# Minibinder variants against a Nosocomiicoccus PemK/MazF family toxin

The target was a type II toxin-antitoxin system PemK/MazF family toxin from Nosocomiicoccus, possibly a single domain of it.

Target sequence: MNMKMQKGIVLDYRKSTKDYINCITLSRYPYFDVKSQKKSFKVRPVLIIGFEKDSFPCDINVLPVSSIQSSKHRHNEYDKQIPVDILNQLGTVLNKTSYIRVHKQSVVSSNDIVNNIGPINLKDISQKFYDEIIEAHKKFYDELFE

Starting binder sequence: MIKIKYNPETGMFIMEILTKKGYFIRAQTLGRRKKSGKVAIRVWNLNASPDEDPDDLVDYYIVVKPDKKNELKELVKAVLKAAKKIVKEAEKKQ

This is the structural model for those sequences.
């Protein structure tokens, strides 16, 4: 196998993309690997906040989820720590202190979703926390160029 | 090398640039539901930070207020102009 990352498509392409909005899942996340001189991927958790279109396959707007190992990289306002009670409901994907990075929006392909635990709807777990995430994301986005 | 993805219905735009000087640049439109013209540009310096987490990289921001009929062309031009400036500034730090 020429690829170093597990490939998997766990989204049900017969369903609407709307069924997966607000979900945390695992995704291949692109980076450039200098040793191989190729674009490559890491698997990491993401929060799905939007879709390119109503049907799969498509591109997906995501917010990355990270443990953020160094406090100097953590943003006081836009790195939102996942509360422990919510973290416990997110399974093995998020079993350590984790942050949703609302200021680091990225795009992944639906073909890059790797979901060993199934998509988990964050809004269904805690609408209050989900609303805080979306409000912070909107604040960041709206305040650019003010 | 330049790679572009664009959906005119949603305004979702992604542009990736690999420069000859070893910078990988990824630009994407921001926002959730509406076209704002705001674009984030993320930069890897492949000679200095090859393994750095993409989320820890410097983000640059531009605003592009494109004509609806020329949206793709204007986005591409704006990102190329910004990428040239970003690489020039990064080279001063080396």
């Amino acid at each position: 196998m020429n690829m170093k990352m597990q490939k998997g498509i766990v989204l049900d392409y017969r369903k609407s993309t709307k069924d997966y909005i607000n979900c945390i899942t695992l995704s291949r996340y692109p980076y450039f690997d200098v040793k191989s001189q190729k674009k490559s991927f890491k698997v990491r958790p993401v929060l799905i906040i939007g879709f390119e279109k109503d049907s799969f396959p498509c591109d997906i707007n995501v917010l990355p989820v990270s443990s953020i190992q160094s406090s100097k990289h953590r943003h006081n306002e836009y790195d939102k720590q996942i509360p422990v009670d919510i973290l416990n409901q997110l399974g093995t994907v998020l079993n350590k202190t984790s942050y949703i990075r609302v200021h680091k929006q990225s795009v992944v392909s639906s073909n890059d979703i790797v979901n060993n635990i199934g998509p988990i709807n964050l809004k269904d777990i805690s609408q209050k926390f989900y609303d805080e995430i979306i409000e912070a994301h909107k604040k960041f986005y709206d305040e650019l160029f003010e | 090398m330049i790679k572009i993805k664009y959906n005119p219905e949603t305004g979702m735009f992604i542009m990736e640039i690999l420069t000859k000087k070893g910078y990988f640049i990824r630009a994407q439109t921001l926002g959730r539901r509406k076209k704002s013209g705001k674009v984030a540009i993320r930069v890897w310096n492949l000679n200095a930070s090859p393994d750095e987490d993409p989320d820890d990289l410097v983000d640059y921001y531009i605003v592009v207020k494109p004509d609806k009929k020329n949206e793709l062309k204007e986005l591409v031009k704006a990102v190329l102009k910004a990428a040239k400036k970003i690489v020039k500034e990064a080279e001063k730090k080396q």

All structures and binding outcomes here were computed, and none rests on an affinity measurement.

## D59S

Binder Asp59, in a loop, formed a salt bridge with target Lys104. Its replacement by serine was predicted to weaken binding greatly. The variant could not be placed reliably on the target, suggesting that the starting pose depended on this charge pair.

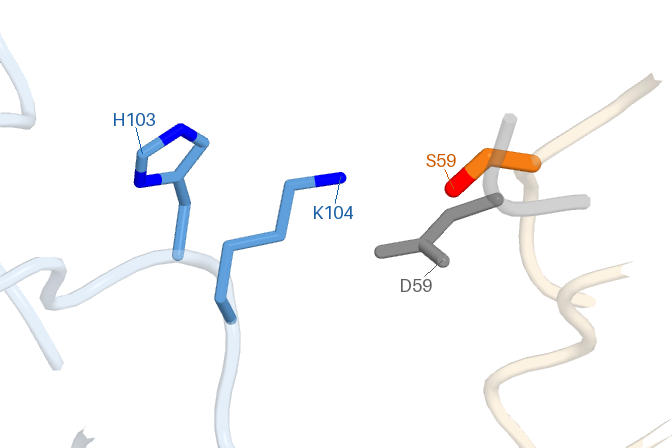
D59S overlaid on the earlier pose, with the old side chain in gray, the new in orange and target His103 and Lys104 in blue. In every panel, a dashed line is a polar contact in that particular model; the text counts only contacts that most of the models share.

## I14N

Ile14, on the binder's second strand, lay against target Val107. Asparagine here was expected to reduce affinity. The pose was again uncertain, possibly because a polar amide made a poor partner for the hydrophobic valine.

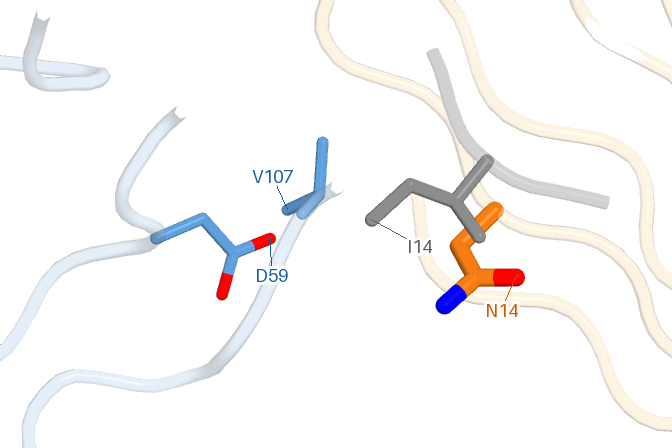
I14N with target Asp59 and Val107.

## Q28N

On the third strand, binder Gln28 hydrogen-bonded to the backbone of target Gln105 and Val107 and packed against Ser106 and Val107. The asparagine variant was predicted to bind more tightly and became the working design. Asn28 kept the packing without the hydrogen bonds, and binder Arg26 gained contact with target Pro30. The shorter side chain may have fitted this strand more comfortably.

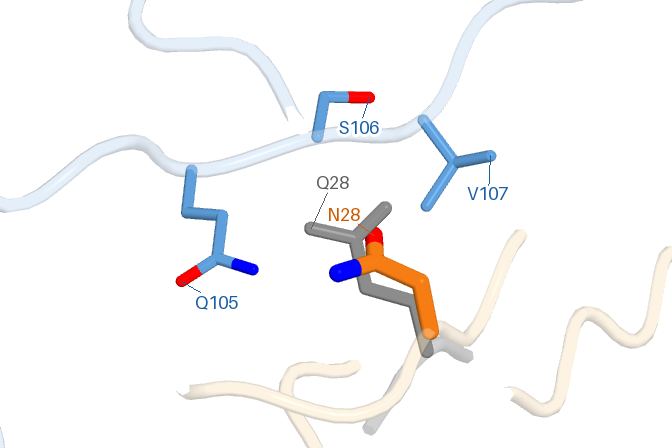
Q28N with target Gln105, Ser106 and Val107.

## P50K

Binder loop residue Pro50 only grazed target Tyr31 and Val34. Mutation to lysine was expected to reduce affinity. Lys50 lay against target Lys35, and binder Lys38 lost its hydrogen bond to the backbone of target Tyr141. Neighboring positive charges or a looser loop may have outweighed the contacts gained elsewhere.

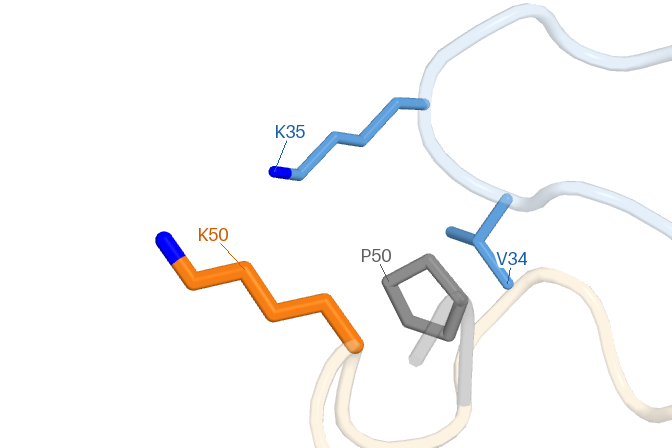
P50K with target Val34 and Lys35.

## L57Y

Binder Leu57, also in a loop, hydrogen-bonded through its backbone to target Lys104. Tyrosine left predicted affinity about the same and was not retained. Tyr57 packed against Lys104, but binder Asp53 lost its salt bridge to target Arg44, so gains and losses may have cancelled.

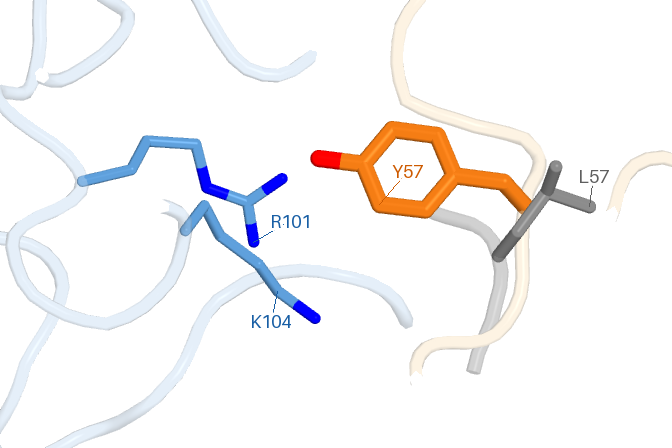
L57Y with target Arg101 and Lys104.

## R32Q and D55V

Binder Arg32, on the third strand, hydrogen-bonded to the backbone of target Ile49 and touched His137. Binder loop residue Asp55 paired with target Arg44 and contacted Pro64. With glutamine and valine in their respective places, the variant was predicted to bind more weakly. Gln32 hydrogen-bonded to target Asn61, while Val55 rested on target His73 without the salt bridge. The effects of the two mutations could not be separated.

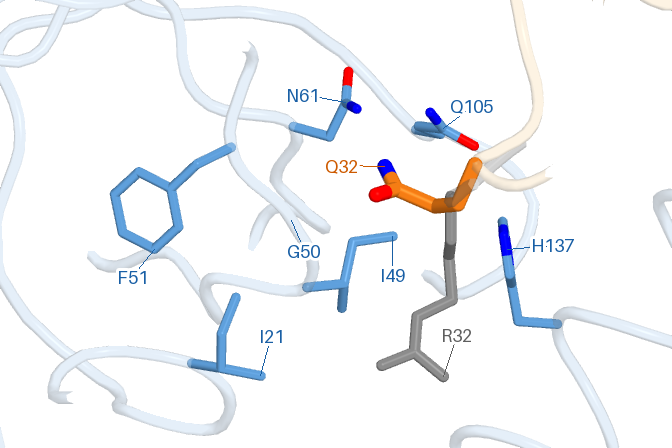
R32Q with nearby target residues, including Ile49, Asn61 and His137.

## D59S

Serine was next introduced into the Q28N design, where binder Asp59 still paired with target Lys104. A reduction in affinity was expected. Ser59 hydrogen-bonded to the backbone of target His103, the pose shifted, and binder Asn28 lost contact with target Ser106. The salt bridge probably still helped hold the binder in position.

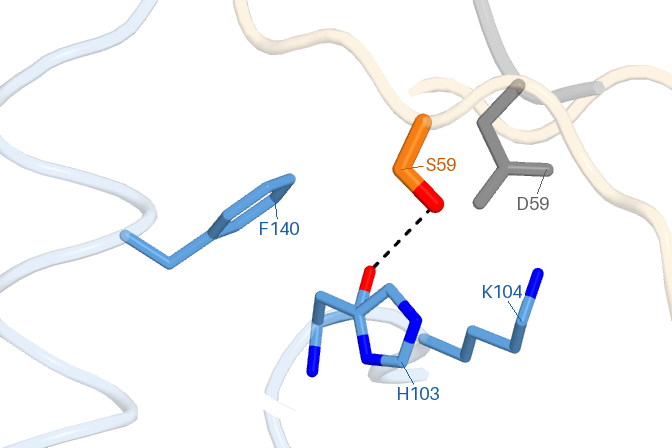
D59S with target His103, Lys104 and Phe140.

## P54V

Binder loop residue Pro54 sat against target Tyr31. Valine made little difference to predicted binding, and proline was kept. Val54 reached target Tyr29 and Arg44 as well as Tyr31, suggesting that either small nonpolar residue could serve on this aromatic surface.

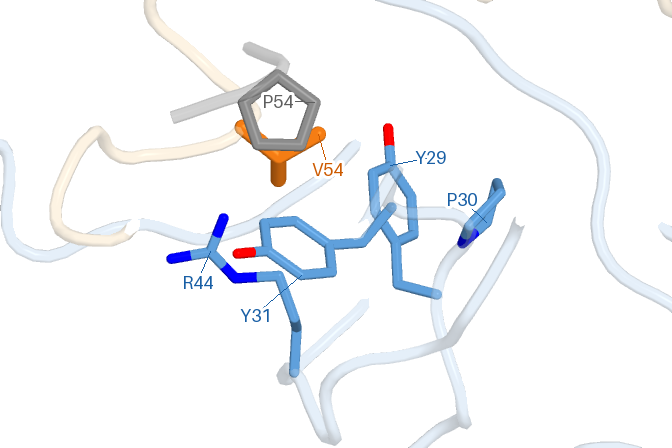
P54V with target Tyr29, Pro30, Tyr31 and Arg44.

## N28G

Binder Asn28 packed against target Ser106 and Val107. Changing it to glycine was expected to reduce affinity sharply. Gly28 had no persistent target contact. Although shortening glutamine had helped, removing the side chain probably left a gap, and glycine may also have destabilized the strand.

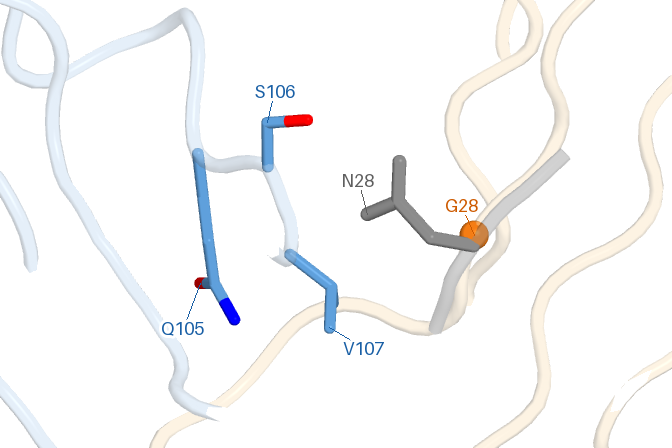
N28G with target Gln105, Ser106 and Val107.

## E74K

Glu74, in the binder's helix, had no persistent contact with the target. The lysine variant was predicted to bind more weakly. Lys74 likewise stayed clear of the target, and binder Arg42 gained hydrogen bonds to the backbone of target Lys104 and Gln105. These contacts did not explain the loss.

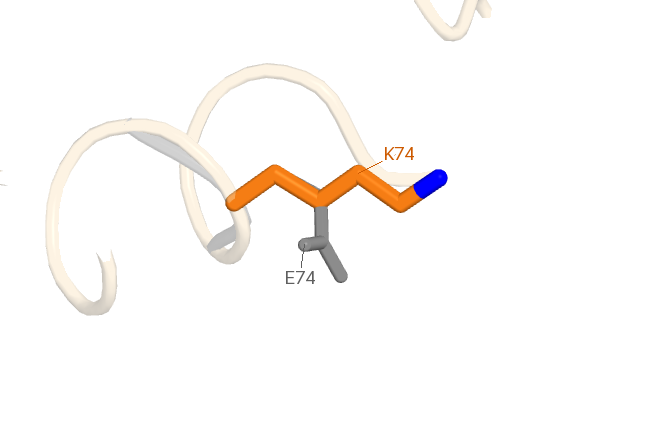
E74K, with the old binder overlaid on the new pose and no target residue in range.

## V64I

Val64, on the binder's fifth strand, also lacked lasting target contacts. With isoleucine, predicted binding was much weaker. Ile64 remained off the interface, but binder Tyr61 lost contact with target Phe145, and the backbone bond from binder Leu57 to target Lys104 disappeared. The added bulk may have disturbed the binder's own packing.

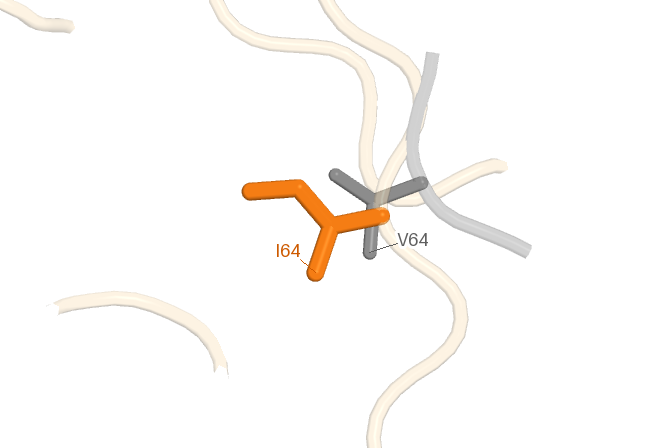
V64I, with no target residue close enough to draw.

## T29V and L57Y

Binder Thr29, on the third strand, brushed target Gln105, and binder Leu57 made its backbone bond to target Lys104. Introducing valine at 29 and tyrosine at 57 was expected to enhance affinity, and both were carried forward.

Val29 made no lasting target contact, while Tyr57 packed on target Lys104 and hydrogen-bonded to the His103 backbone. Binder Arg33 gained a salt bridge with target Asp142 and contact with Phe145. Because L57Y alone had been neutral, the gain appeared to need T29V, by itself or with the tyrosine, perhaps through a change in how the strand was seated.

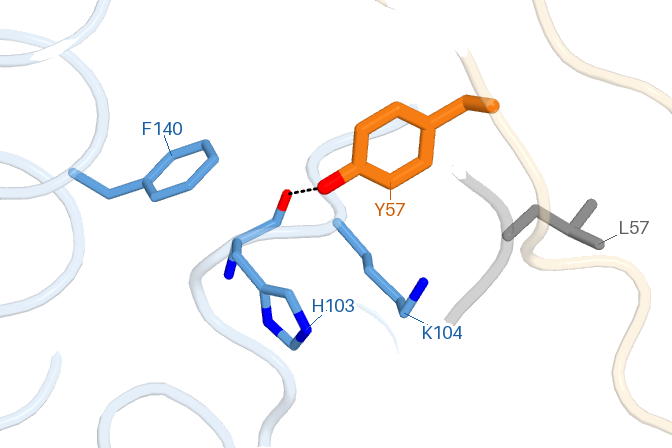
L57Y with target His103, Lys104 and Phe140, the old binder overlaid on the new pose.

## D55I

In the new working design, binder Asp55 formed salt bridges with target Arg44 and Arg101 and contacted Lys104. The isoleucine variant was predicted to bind about as tightly and was not adopted. Ile55 packed against target Pro64 and Arg101, with a backbone hydrogen bond to the latter. Nonpolar packing may have compensated for the lost charge pairs.

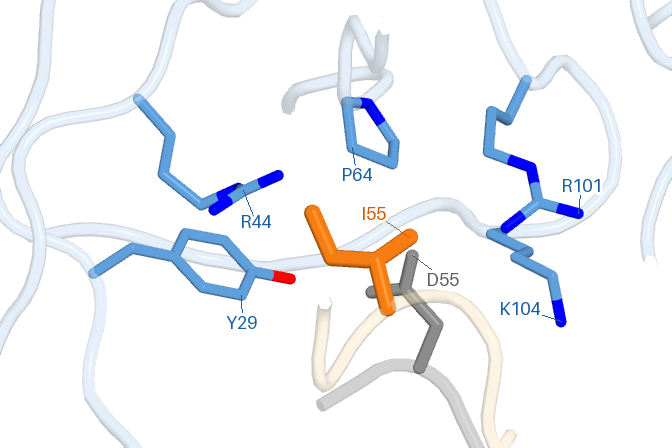
D55I with target Tyr29, Arg44, Pro64, Arg101 and Lys104.

## Y57P

Binder Tyr57 lay on target Lys104 and hydrogen-bonded to the His103 backbone. No appreciable change in affinity was expected with proline, and tyrosine stayed. Pro57 scarcely reached Lys104, further suggesting that the aromatic ring itself contributed little.

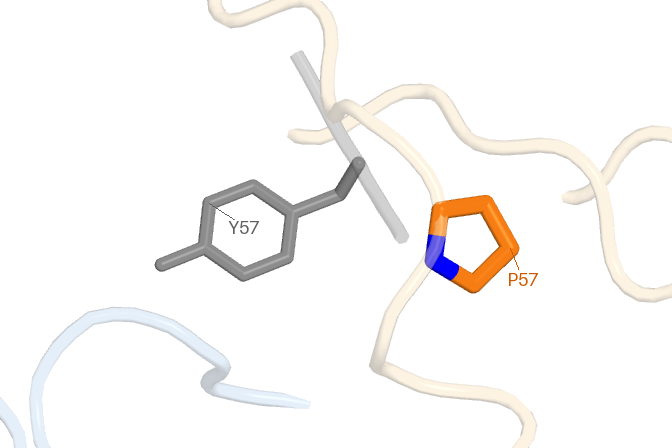
Y57P, with the old binder overlaid on the new pose and no target residue in range.

## G31A

Gly31, on the binder's third strand, lightly touched target Phe145. Alanine was expected to reduce affinity severely. No reliable pose emerged, so the cause was uncertain. There may have been no room for a methyl group, or the strand may have needed a conformation that favors glycine.

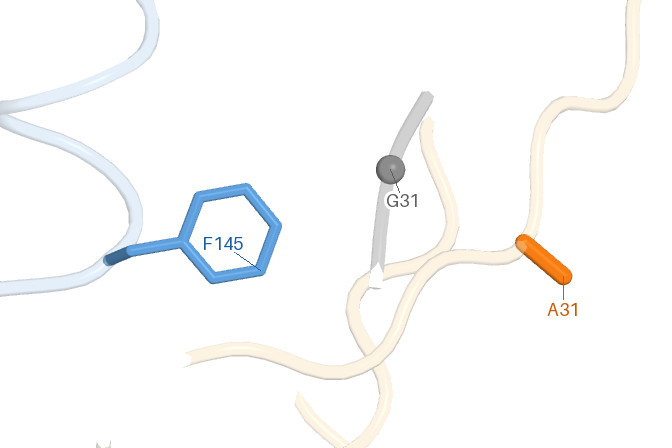
G31A overlaid on the earlier pose, with target Phe145.

## N47E

Binder loop residue Asn47 packed against target Phe32 and Val34. Predicted affinity was essentially unchanged by glutamate, which was not kept. Glu47 touched the same two residues, whose nonpolar side chains presumably offered nothing to the added charge.

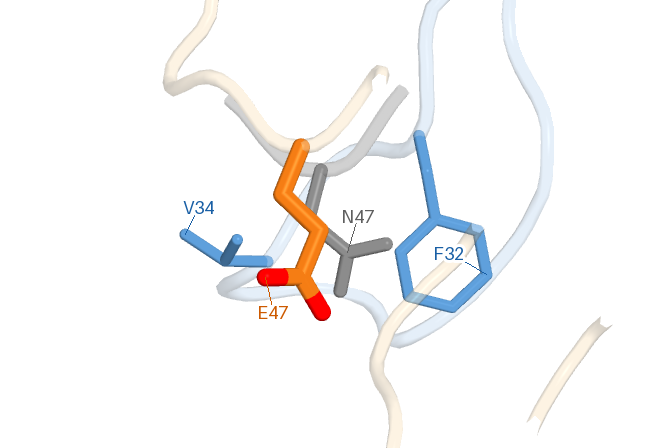
N47E with target Phe32 and Val34.

## D59S

In the design carrying Q28N, T29V and L57Y, binder Asp59 no longer paired with target Lys104 and only grazed Leu144. Here the serine variant was predicted to bind more tightly, and it became the working design. Ser59 made only slight contact with Lys104, so no new bond explained the gain. Unlike in the earlier backgrounds, there was no salt bridge to lose, and removing an unpaired charge beside a hydrophobic residue may have helped.

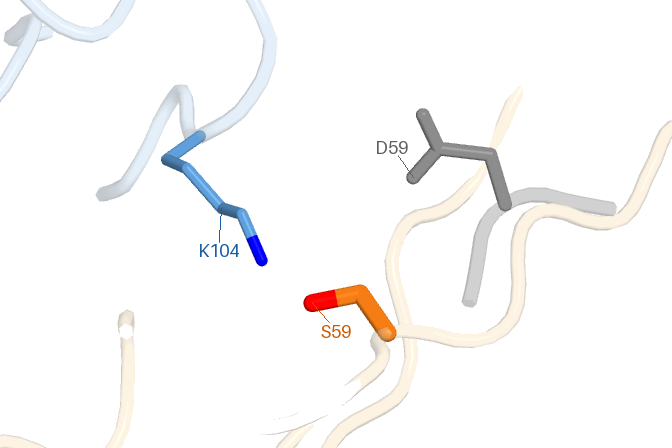
D59S with target Lys104, the old binder overlaid on the new pose.

## Final design and the target's preferences

The best design combined Q28N, T29V, L57Y and D59S. It was predicted to bind much more tightly than the starting binder, with a confidently modelled interface.

Final binder sequence: MIKIKYNPETGMFIMEILTKKGYFIRANVLGRRKKSGKVAIRVWNLNASPDEDPDDYVSYYIVVKPDKKNELKELVKAVLKAAKKIVKEAEKKQ

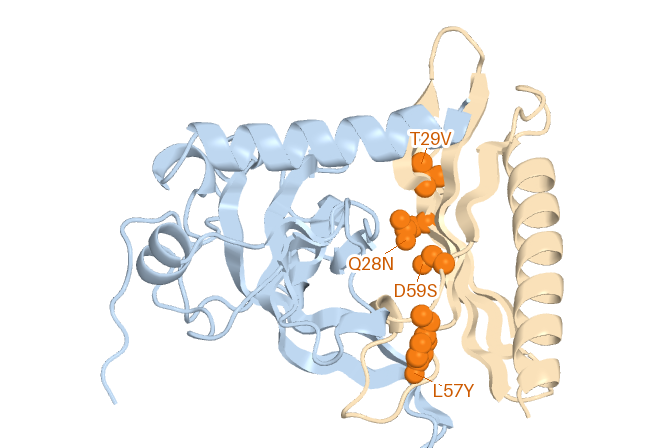
The final complex, with the target in pale blue, the binder in pale orange and the mutated side chains as orange spheres.

The predictions favored close packing on target Ser106 and Val107, with a hydrophobic residue at binder position 14 and asparagine, rather than glutamine or glycine, at 28. Binder Arg26 added hydrogen bonds there. The target's helical patch of Phe140, Tyr141, Leu144 and Phe145 was covered by binder Leu30, Tyr61 and Val63, with Arg33 pairing with target Asp142. Binder Leu18, Phe24, Leu46 and Pro54 supplied nonpolar contacts to target Tyr31 and Phe32.

Acidic binder residues 53, 55 and 56 faced target Arg44 and Arg101, although 55 also accepted isoleucine. Positions 47, 54 and 57 tolerated the substitutions tried. At binder position 59, aspartate was favored while it paired with target Lys104, and serine once that pairing was gone, in the design with Val29 and Tyr57.

The predictions argued against asparagine at binder position 14, glycine at 28, alanine in place of Gly31 and lysine at 50, beside target Lys35. They also disfavored V64I and E74K, even though neither position made lasting contact with the target.